Interviewer: The target is an ESAT-6-like protein from Sutcliffiella cohnii.

Target sequence: MARKMVVDPTNLDSVAKKLEKNANEYESVYHELLSEVNAMRGCWQGEDHIIYERQIKGLEKDIKRNVKYMREFAEHLKFCAKTYRDAQSEIITKAKGLIS

Starting minibinder: MLLELFKEILEAILEEEGPNLTDEEKEVIIDAKEIVEVLMEEEEDNDFPFGSVESLRKIVMILKIIREYMEKRKGKRRKRRR

Folding the sequences together gives this model.
Amino acid sequence: MARKMVVDPTNLDSVAKKLEKNANEYESVYHELLSEVNAMRGCWQGEDHIIYERQIKGLEKDIKRNVKYMREFAEHLKFCAKTYRDAQSEIITKAKGLIS
Amino acid sequence: MLLELFKEILEAILEEEGPNLTDEEKEVIIDAKEIVEVLMEEEEDNDFPFGSVESLRKIVMILKIIREYMEKRKGKRRKRRR
Repeated sequence: MARKMVVDPTNLDSVAKKLEKNANEYESVYHELLSEVNAMRGCWQGEDHIIYERQIKGLEKDIKRNVKYMREFAEHLKFCAKTYRDAQSEIITKAKGLIS
Repeated sequence: MLLELFKEILEAILEEEGPNLTDEEKEVIIDAKEIVEVLMEEEEDNDFPFGSVESLRKIVMILKIIREYMEKRKGKRRKRRR
């Protein structure tokens, strides 16, 4: 969202949770893909299944990389939200100590 | 390459099984082929790290359609002797 910056740590947590949910769904759909690929091997005879198997392995690597990226990014967003929240709390605590 | 293979298989189903397919079955296969073509264009415009869940679901759906018709063709292939 280029027009509106996410500065509220609650928003960062919300985006991180949605990204984790998407990563979990992506991984679940990937397992369905593997199941269908295995079932398809029963339909294919001859040399062609070797080519399909190699192509599916290439797709597997890309899918695993995407899931890893989503989870790592979600962890990063959670860390940023926590860091920002802790900094805010420290500033408020120090301000209260000066006045009280 | 995988999407190109899916397209070729779907086209072959339409050509070889066309007379045996209902209008609804043809529409499903045509729709699946169109989805593959859209996905091929998205692959070229490569937003590489962030493939969508919906795109992956479409790939799984296309694979299920192809497998179902390949099993159907395998059963009928033995009757075709000419």

Designer: None of these binders has been made or tested, so all structures and binding effects are predictions.

Interviewer: Assess whether Phe6→Gln + Leu63→Gln + Ile66→Leu damages predicted binding. The starting binder has no reliable placement, so the old contacts are unknown.

Designer: It doesn't; predicted binding improves greatly, making this mutant the baseline. Both glutamines hydrogen-bond to target Tyr52, and Gln63 also lies against target Leu33, Glu36, Val37 and Met40. Pairing amides with the tyrosine's hydroxyl may anchor the binder, though no replacement can be credited alone.

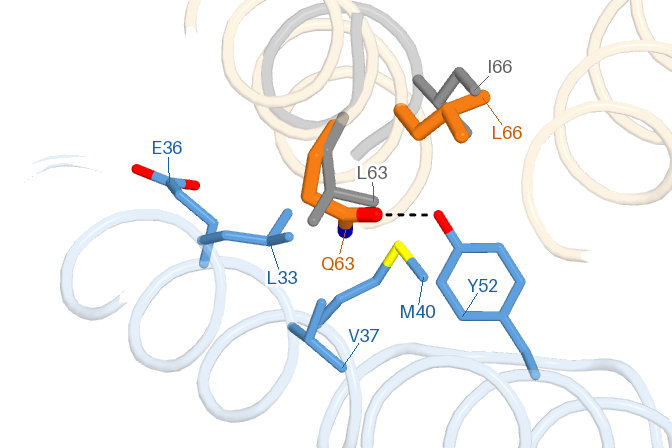
Leu63→Gln and Ile66→Leu near target Met40 and Tyr52, with old side chains gray, new ones orange and target residues blue. Dashes in these pictures mark polar contacts in a single prediction; the discussion ignores those that don't recur across predictions.

Interviewer: Does Ile59→Val + Glu71→Gln leave predicted affinity intact? Ile59 touches target Leu33, and Glu71 target Cys43.

Designer: No, it actually increases, and both join the baseline. The contacts stay the same, so they don't explain the gain.

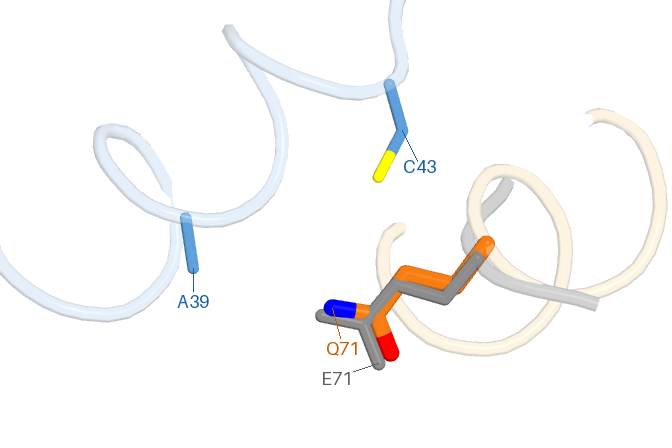
Glu71→Gln near target Ala39 and Cys43.

Interviewer: Ser52 grazes target Tyr26, and Leu66 grazes target Met40 and Tyr52. Does Ser52→Asp + Leu66→Val leave binding intact?

Designer: No, predicted binding is badly impaired, with no dependable pose. Valine is shorter and less suited to a helix, but the added charge could also be responsible.

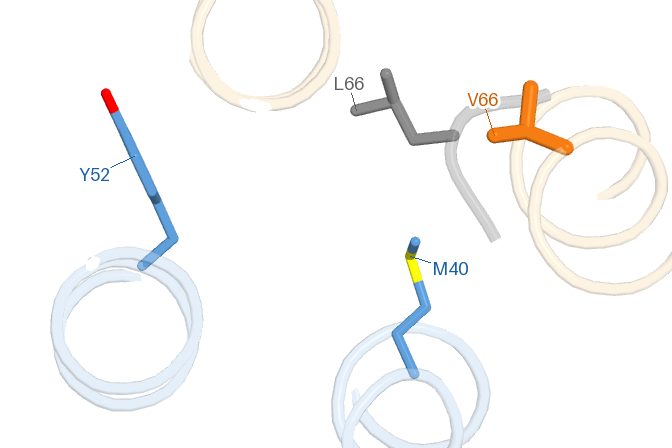
Leu66→Val near target Met40 and Tyr52.

Interviewer: Assess whether Phe50→Tyr + Val53→Ile + Leu66→Glu damages binding. Phe50 touches target Leu59 and makes a backbone hydrogen bond with target Tyr26. Val53 meets target Asn22, Glu25 and Tyr26; Leu66 brushes target Met40.

Designer: It does; predicted binding suffers severely, and placement becomes uncertain. A charge beside the target's methionine is one plausible cause.

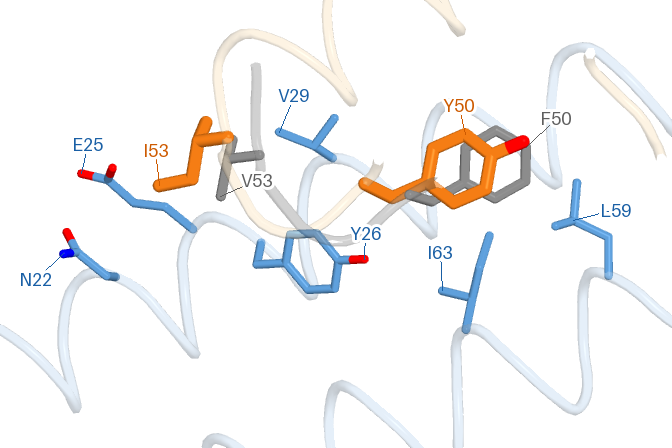
Val53→Ile and Phe50→Tyr near target Glu25, Tyr26 and Leu59.

Interviewer: Does Leu5→Phe + Lys64→Gly leave affinity intact? Leu5 rests on target Ile51, Tyr52 and Gln55, while Lys64 forms a salt bridge with target Glu32 and touches Glu36.

Designer: No, predicted affinity drops. Phe5 keeps those partners, but the salt bridge goes. Despite two new contacts elsewhere, binder Gln63 loses target Met40, and binder Met70 loses target Trp44. Glycine may also loosen the binder's third helix.

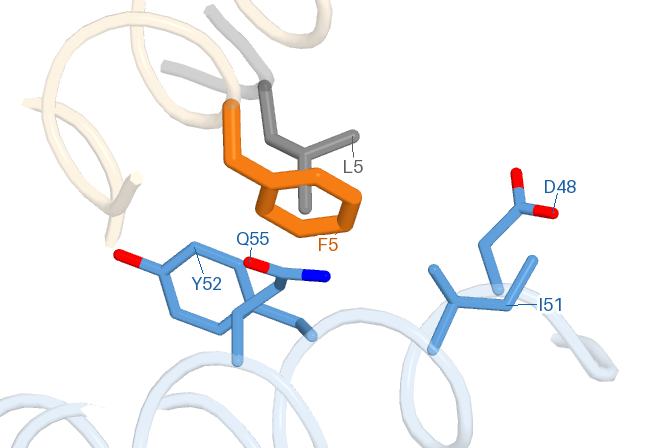
Leu5→Phe near target Ile51, Tyr52 and Gln55.

Interviewer: Gly51 grazes target Asn66, Gln63 hydrogen-bonds to target Tyr52, and Leu66 skims that same ring. Does Gly51→Trp + Gln63→Arg + Leu66→Phe leave binding intact?

Designer: No, the prediction is far worse and gives no clear pose. All three add bulk, and arginine brings charge into mostly nonpolar surroundings, which probably fits poorly.

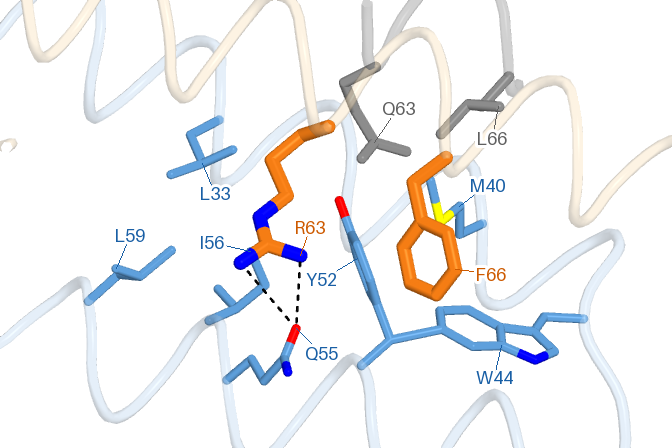
Gln63→Arg and Leu66→Phe near target Leu33, Met40 and Tyr52.

Interviewer: Assess whether Ile9→Lys + Leu66→Asn + Arg67→Pro damages binding. Ile9 touches target Trp44 and Tyr52, and Leu66 brushes target Met40. Arg67 pairs with target Glu36 and lies across Ala39 and Met40.

Designer: It does, heavily, and the predicted placement is unreliable. The mutant gives up nonpolar side chains and a salt bridge, and proline likely disrupts the helix.

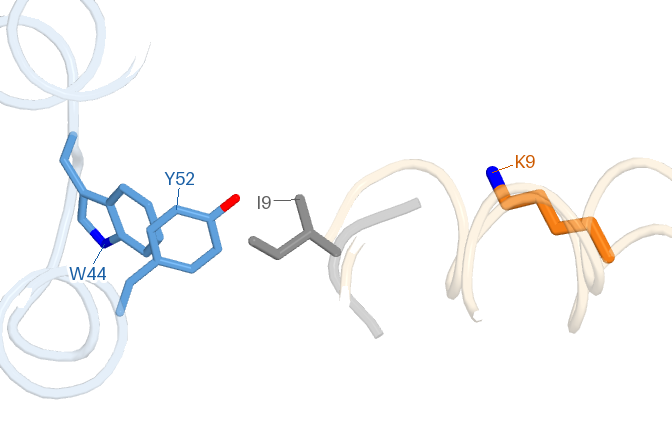
Ile9→Lys, overlaid on the earlier design's pose, near target Trp44 and Tyr52.

Interviewer: Does Leu56→Ile + Lys74→Arg leave affinity intact? Leu56 sits against target Tyr26, Val29 and Tyr30. Lys74 touches target Cys43 and hydrogen-bonds to the target's Gly42 backbone.

Designer: No, predicted affinity drops sharply. Arg74 keeps both interactions, whereas Ile56 loses target Tyr30. That suggests leucine's shape matters, since isoleucine branches closer to the backbone.

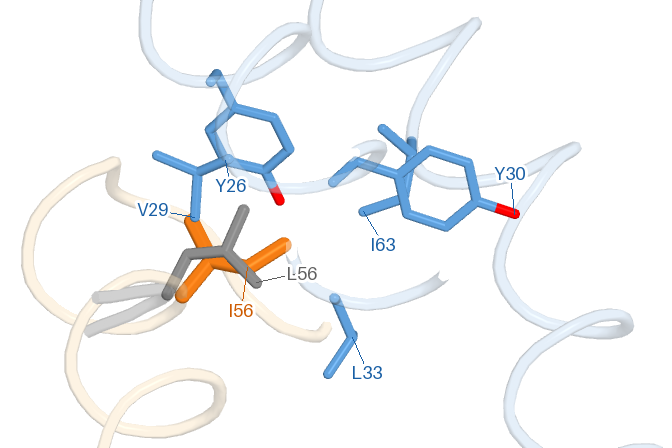
Leu56→Ile near target Tyr26, Val29 and Tyr30.

Interviewer: Leu56 meets those target tyrosines, Arg67 pairs with target Glu36, and Gln71 touches target Cys43. Does Leu56→Lys + Arg67→Glu + Gln71→Tyr leave binding intact?

Designer: No, predicted binding is greatly impaired, without a trustworthy pose. Lysine presumably suits the nonpolar patch poorly, and Glu67 would repel target Glu36.

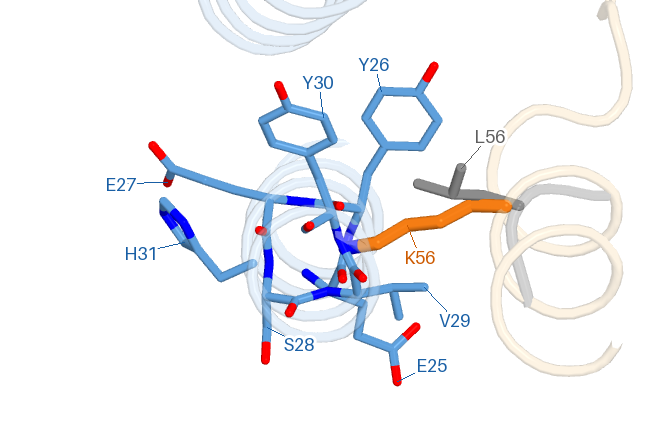
Leu56→Lys, overlaid on the earlier design's pose, near target Tyr26, Val29 and Tyr30.

Interviewer: Assess whether Ser52→Ile + Gln63→Leu + Met70→Trp damages binding. Ser52 grazes target Tyr26, Gln63 hydrogen-bonds to target Tyr52, and Met70 touches target Met40 and Trp44.

Designer: It does; predicted binding suffers badly, and no clear pose remains. Leucine cannot make that hydrogen bond, and tryptophan may crowd the site.

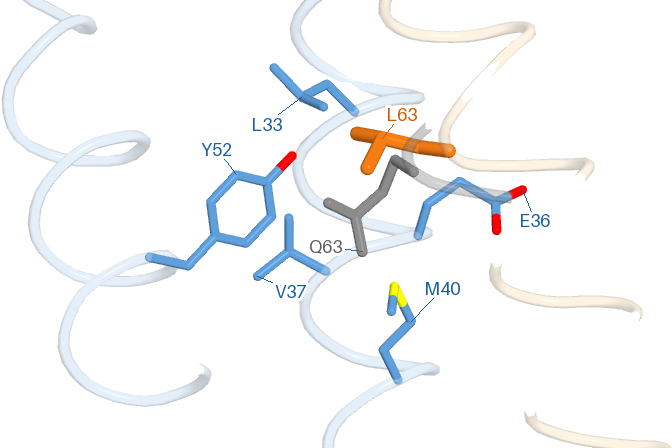
Gln63→Leu near target Leu33, Met40 and Tyr52.

Interviewer: Does Val53→Leu alone leave affinity intact? Val53 contacts target Asn22, Glu25 and Tyr26.

Designer: No, predicted affinity falls. Leu53 loses target Asn22, and binder Met70 loses target Trp44. Compact valine seems to seat the helix better.

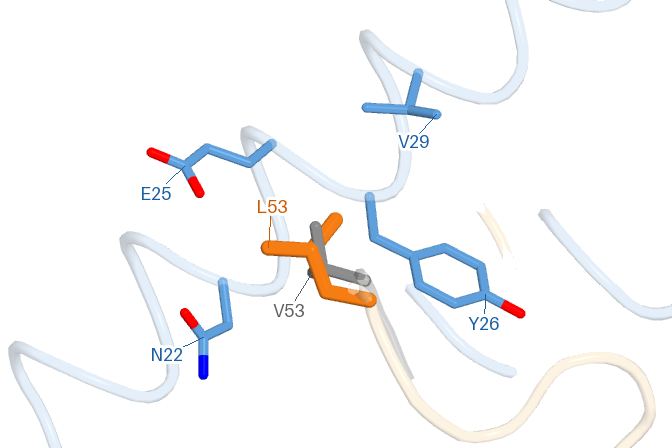
Val53→Leu near target Asn22, Glu25 and Tyr26.

Interviewer: Leu5 rests on target Ile51, Tyr52 and Gln55, while Lys58 has no lasting target contact. Does Leu5→Met + Lys58→Glu leave binding intact?

Designer: Yes, and it improves predicted binding, so both enter the baseline. Met5 keeps target Ile51 and Tyr52, Glu58 stays clear, and binder Leu56 gains target Ile63. Flexible methionine may let the binder settle better, though its effect isn't isolated.

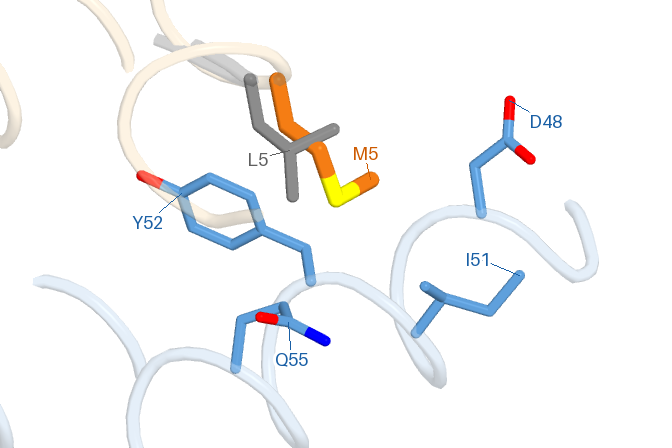
Leu5→Met near target Ile51, Tyr52 and Gln55.

Interviewer: Assess whether Val53→Leu + Glu58→Phe damages binding. Val53 now touches target Glu25 and Tyr26, and Glu58 has no steady partner.

Designer: It does; predicted binding suffers greatly. Neither position changes its contacts, leaving the cause unclear, though Leu53 was already unfavorable alone.

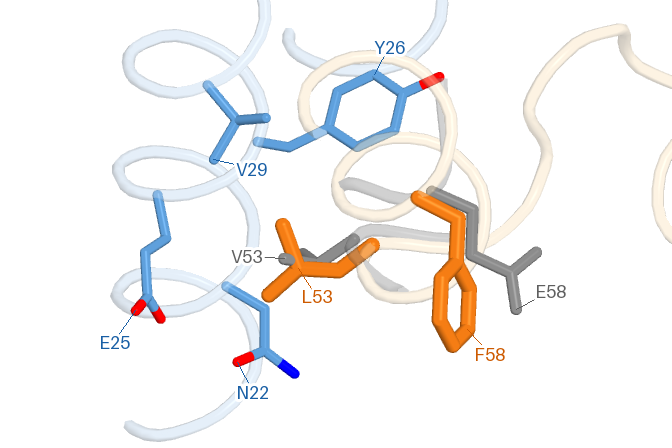
Val53→Leu and Glu58→Phe, with target Glu25 and Tyr26.

Interviewer: Does Gly51→Gln leave affinity intact? This loop glycine skims target Tyr26, Asn66 and Met70.

Designer: Yes, predicted affinity is about the same, and the baseline keeps glycine. Gln51 only brushes the first two, and binder Arg57 loses target Glu25. The loop apparently has room for glutamine but gains nothing.

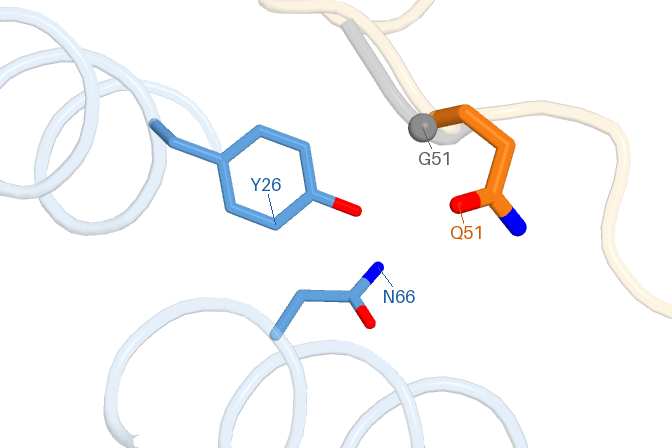
Gly51→Gln near target Tyr26 and Asn66.

Interviewer: Met5 touches target Ile51 and Tyr52, Gln6 hydrogen-bonds to that tyrosine, and Arg67 pairs with target Glu36. Does Met5→Asn + Gln6→Ile + Arg67→Asn leave binding intact?

Designer: No, predicted binding is severely impaired and the pose uncertain. Nonpolar packing, a hydrogen bond and a salt bridge are probably all sacrificed together.

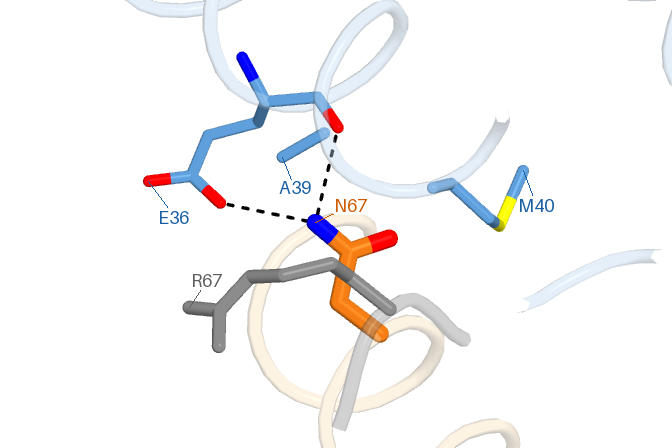
Arg67→Asn near target Glu36, Ala39 and Met40.

Interviewer: Assess whether Val53→Pro + Gln63→Met + Lys64→Ile damages binding. Val53 touches target Glu25 and Tyr26, Gln63 bonds to target Tyr52, and Lys64 pairs with target Glu32.

Designer: It does; the prediction is much worse, with no settled placement. Losing two polar anchors is a likely cause, though proline may contribute.

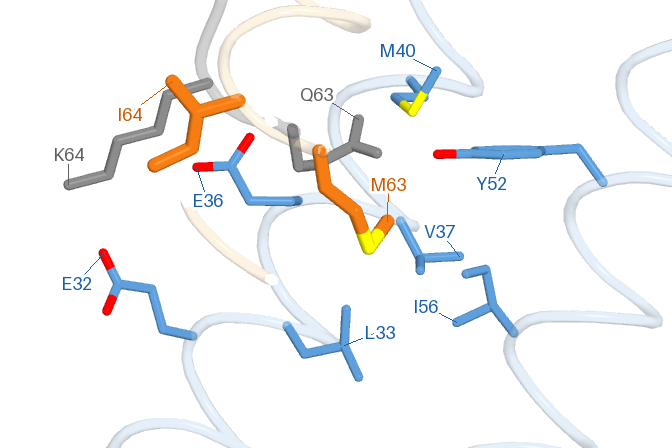
Gln63→Met and Lys64→Ile near target Glu32, Glu36 and Tyr52.

Interviewer: Does Met5→Trp + Gln71→Glu leave affinity intact? Met5 meets target Ile51 and Tyr52, and Gln71 target Cys43.

Designer: No, predicted affinity drops steeply. Glu71 keeps its contact, but Trp5 trades target Ile51 for Trp44. Although new contacts appear elsewhere, binder Gln6 loses target Tyr52 entirely, and binder Leu56 loses target Ile63. The large ring may displace the first helix.

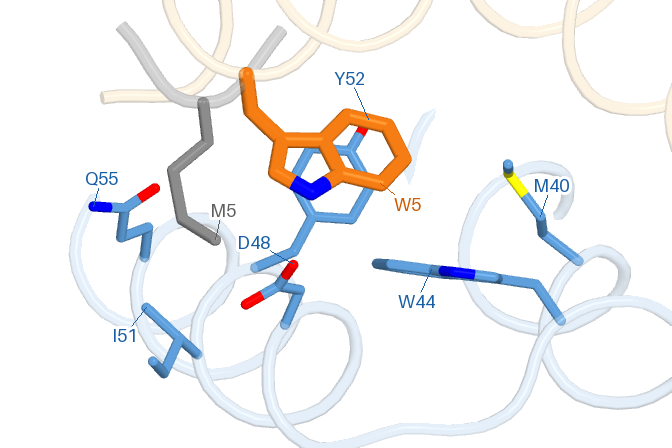
Met5→Trp near target Trp44, Ile51 and Tyr52.

Interviewer: Gly75, in the third helix, has no steady target contact. Does Gly75→Ala leave binding intact?

Designer: Yes, and it improves predicted binding, so it is kept. Ala75 makes no lasting contact either; alanine probably helps by stabilizing the helix.

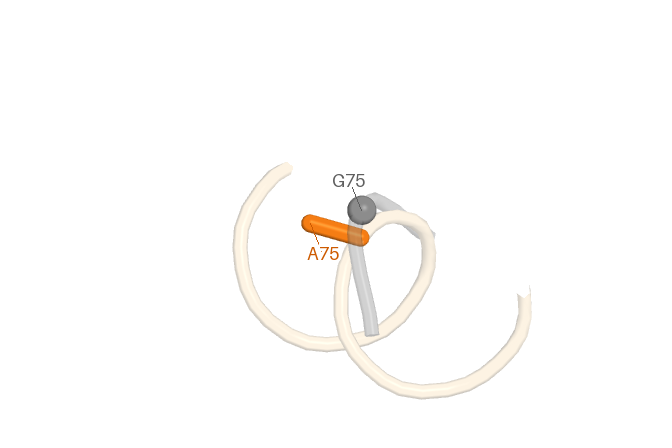
Gly75→Ala, with no target residue close enough to draw.

Interviewer: Which design is best overall?

Designer: That one, with a confidently modelled interface and far better predicted binding than the start. It carries Leu5→Met + Phe6→Gln + Lys58→Glu + Ile59→Val + Leu63→Gln + Ile66→Leu + Glu71→Gln + Gly75→Ala.

Final sequence: MLLEMQKEILEAILEEEGPNLTDEEKEVIIDAKEIVEVLMEEEEDNDFPFGSVESLREVVMIQKILREYMQKRKAKRRKRRR

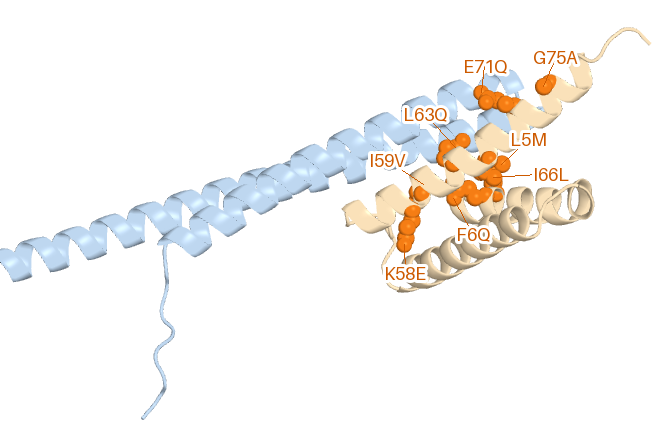
The final complex, with the target pale blue, the binder pale orange and side chains differing from the start as orange spheres.

Interviewer: What does this target want from a binder?

Designer: The predictions favor glutamines at binder positions 6 and 63, both hydrogen-bonding to target Tyr52, and positive Lys64 and Arg67 facing target Glu32 and Glu36. Around these they favor well-fitted nonpolar side chains: Met5 on target Ile51, Ile9 and Met70 on target Trp44, Val53 and Leu56 on target Tyr26, and Phe50 on target Leu59. Binder Leu66 and neutral Gln71 accompany the better designs, and Ala75 suits the helix.

They disfavor leucine at binder position 53. Mutants with aromatic rings at 5, another residue at 56 or 66, or a lost polar anchor also fare worse, although those replacements always come in combination, so their individual costs remain uncertain.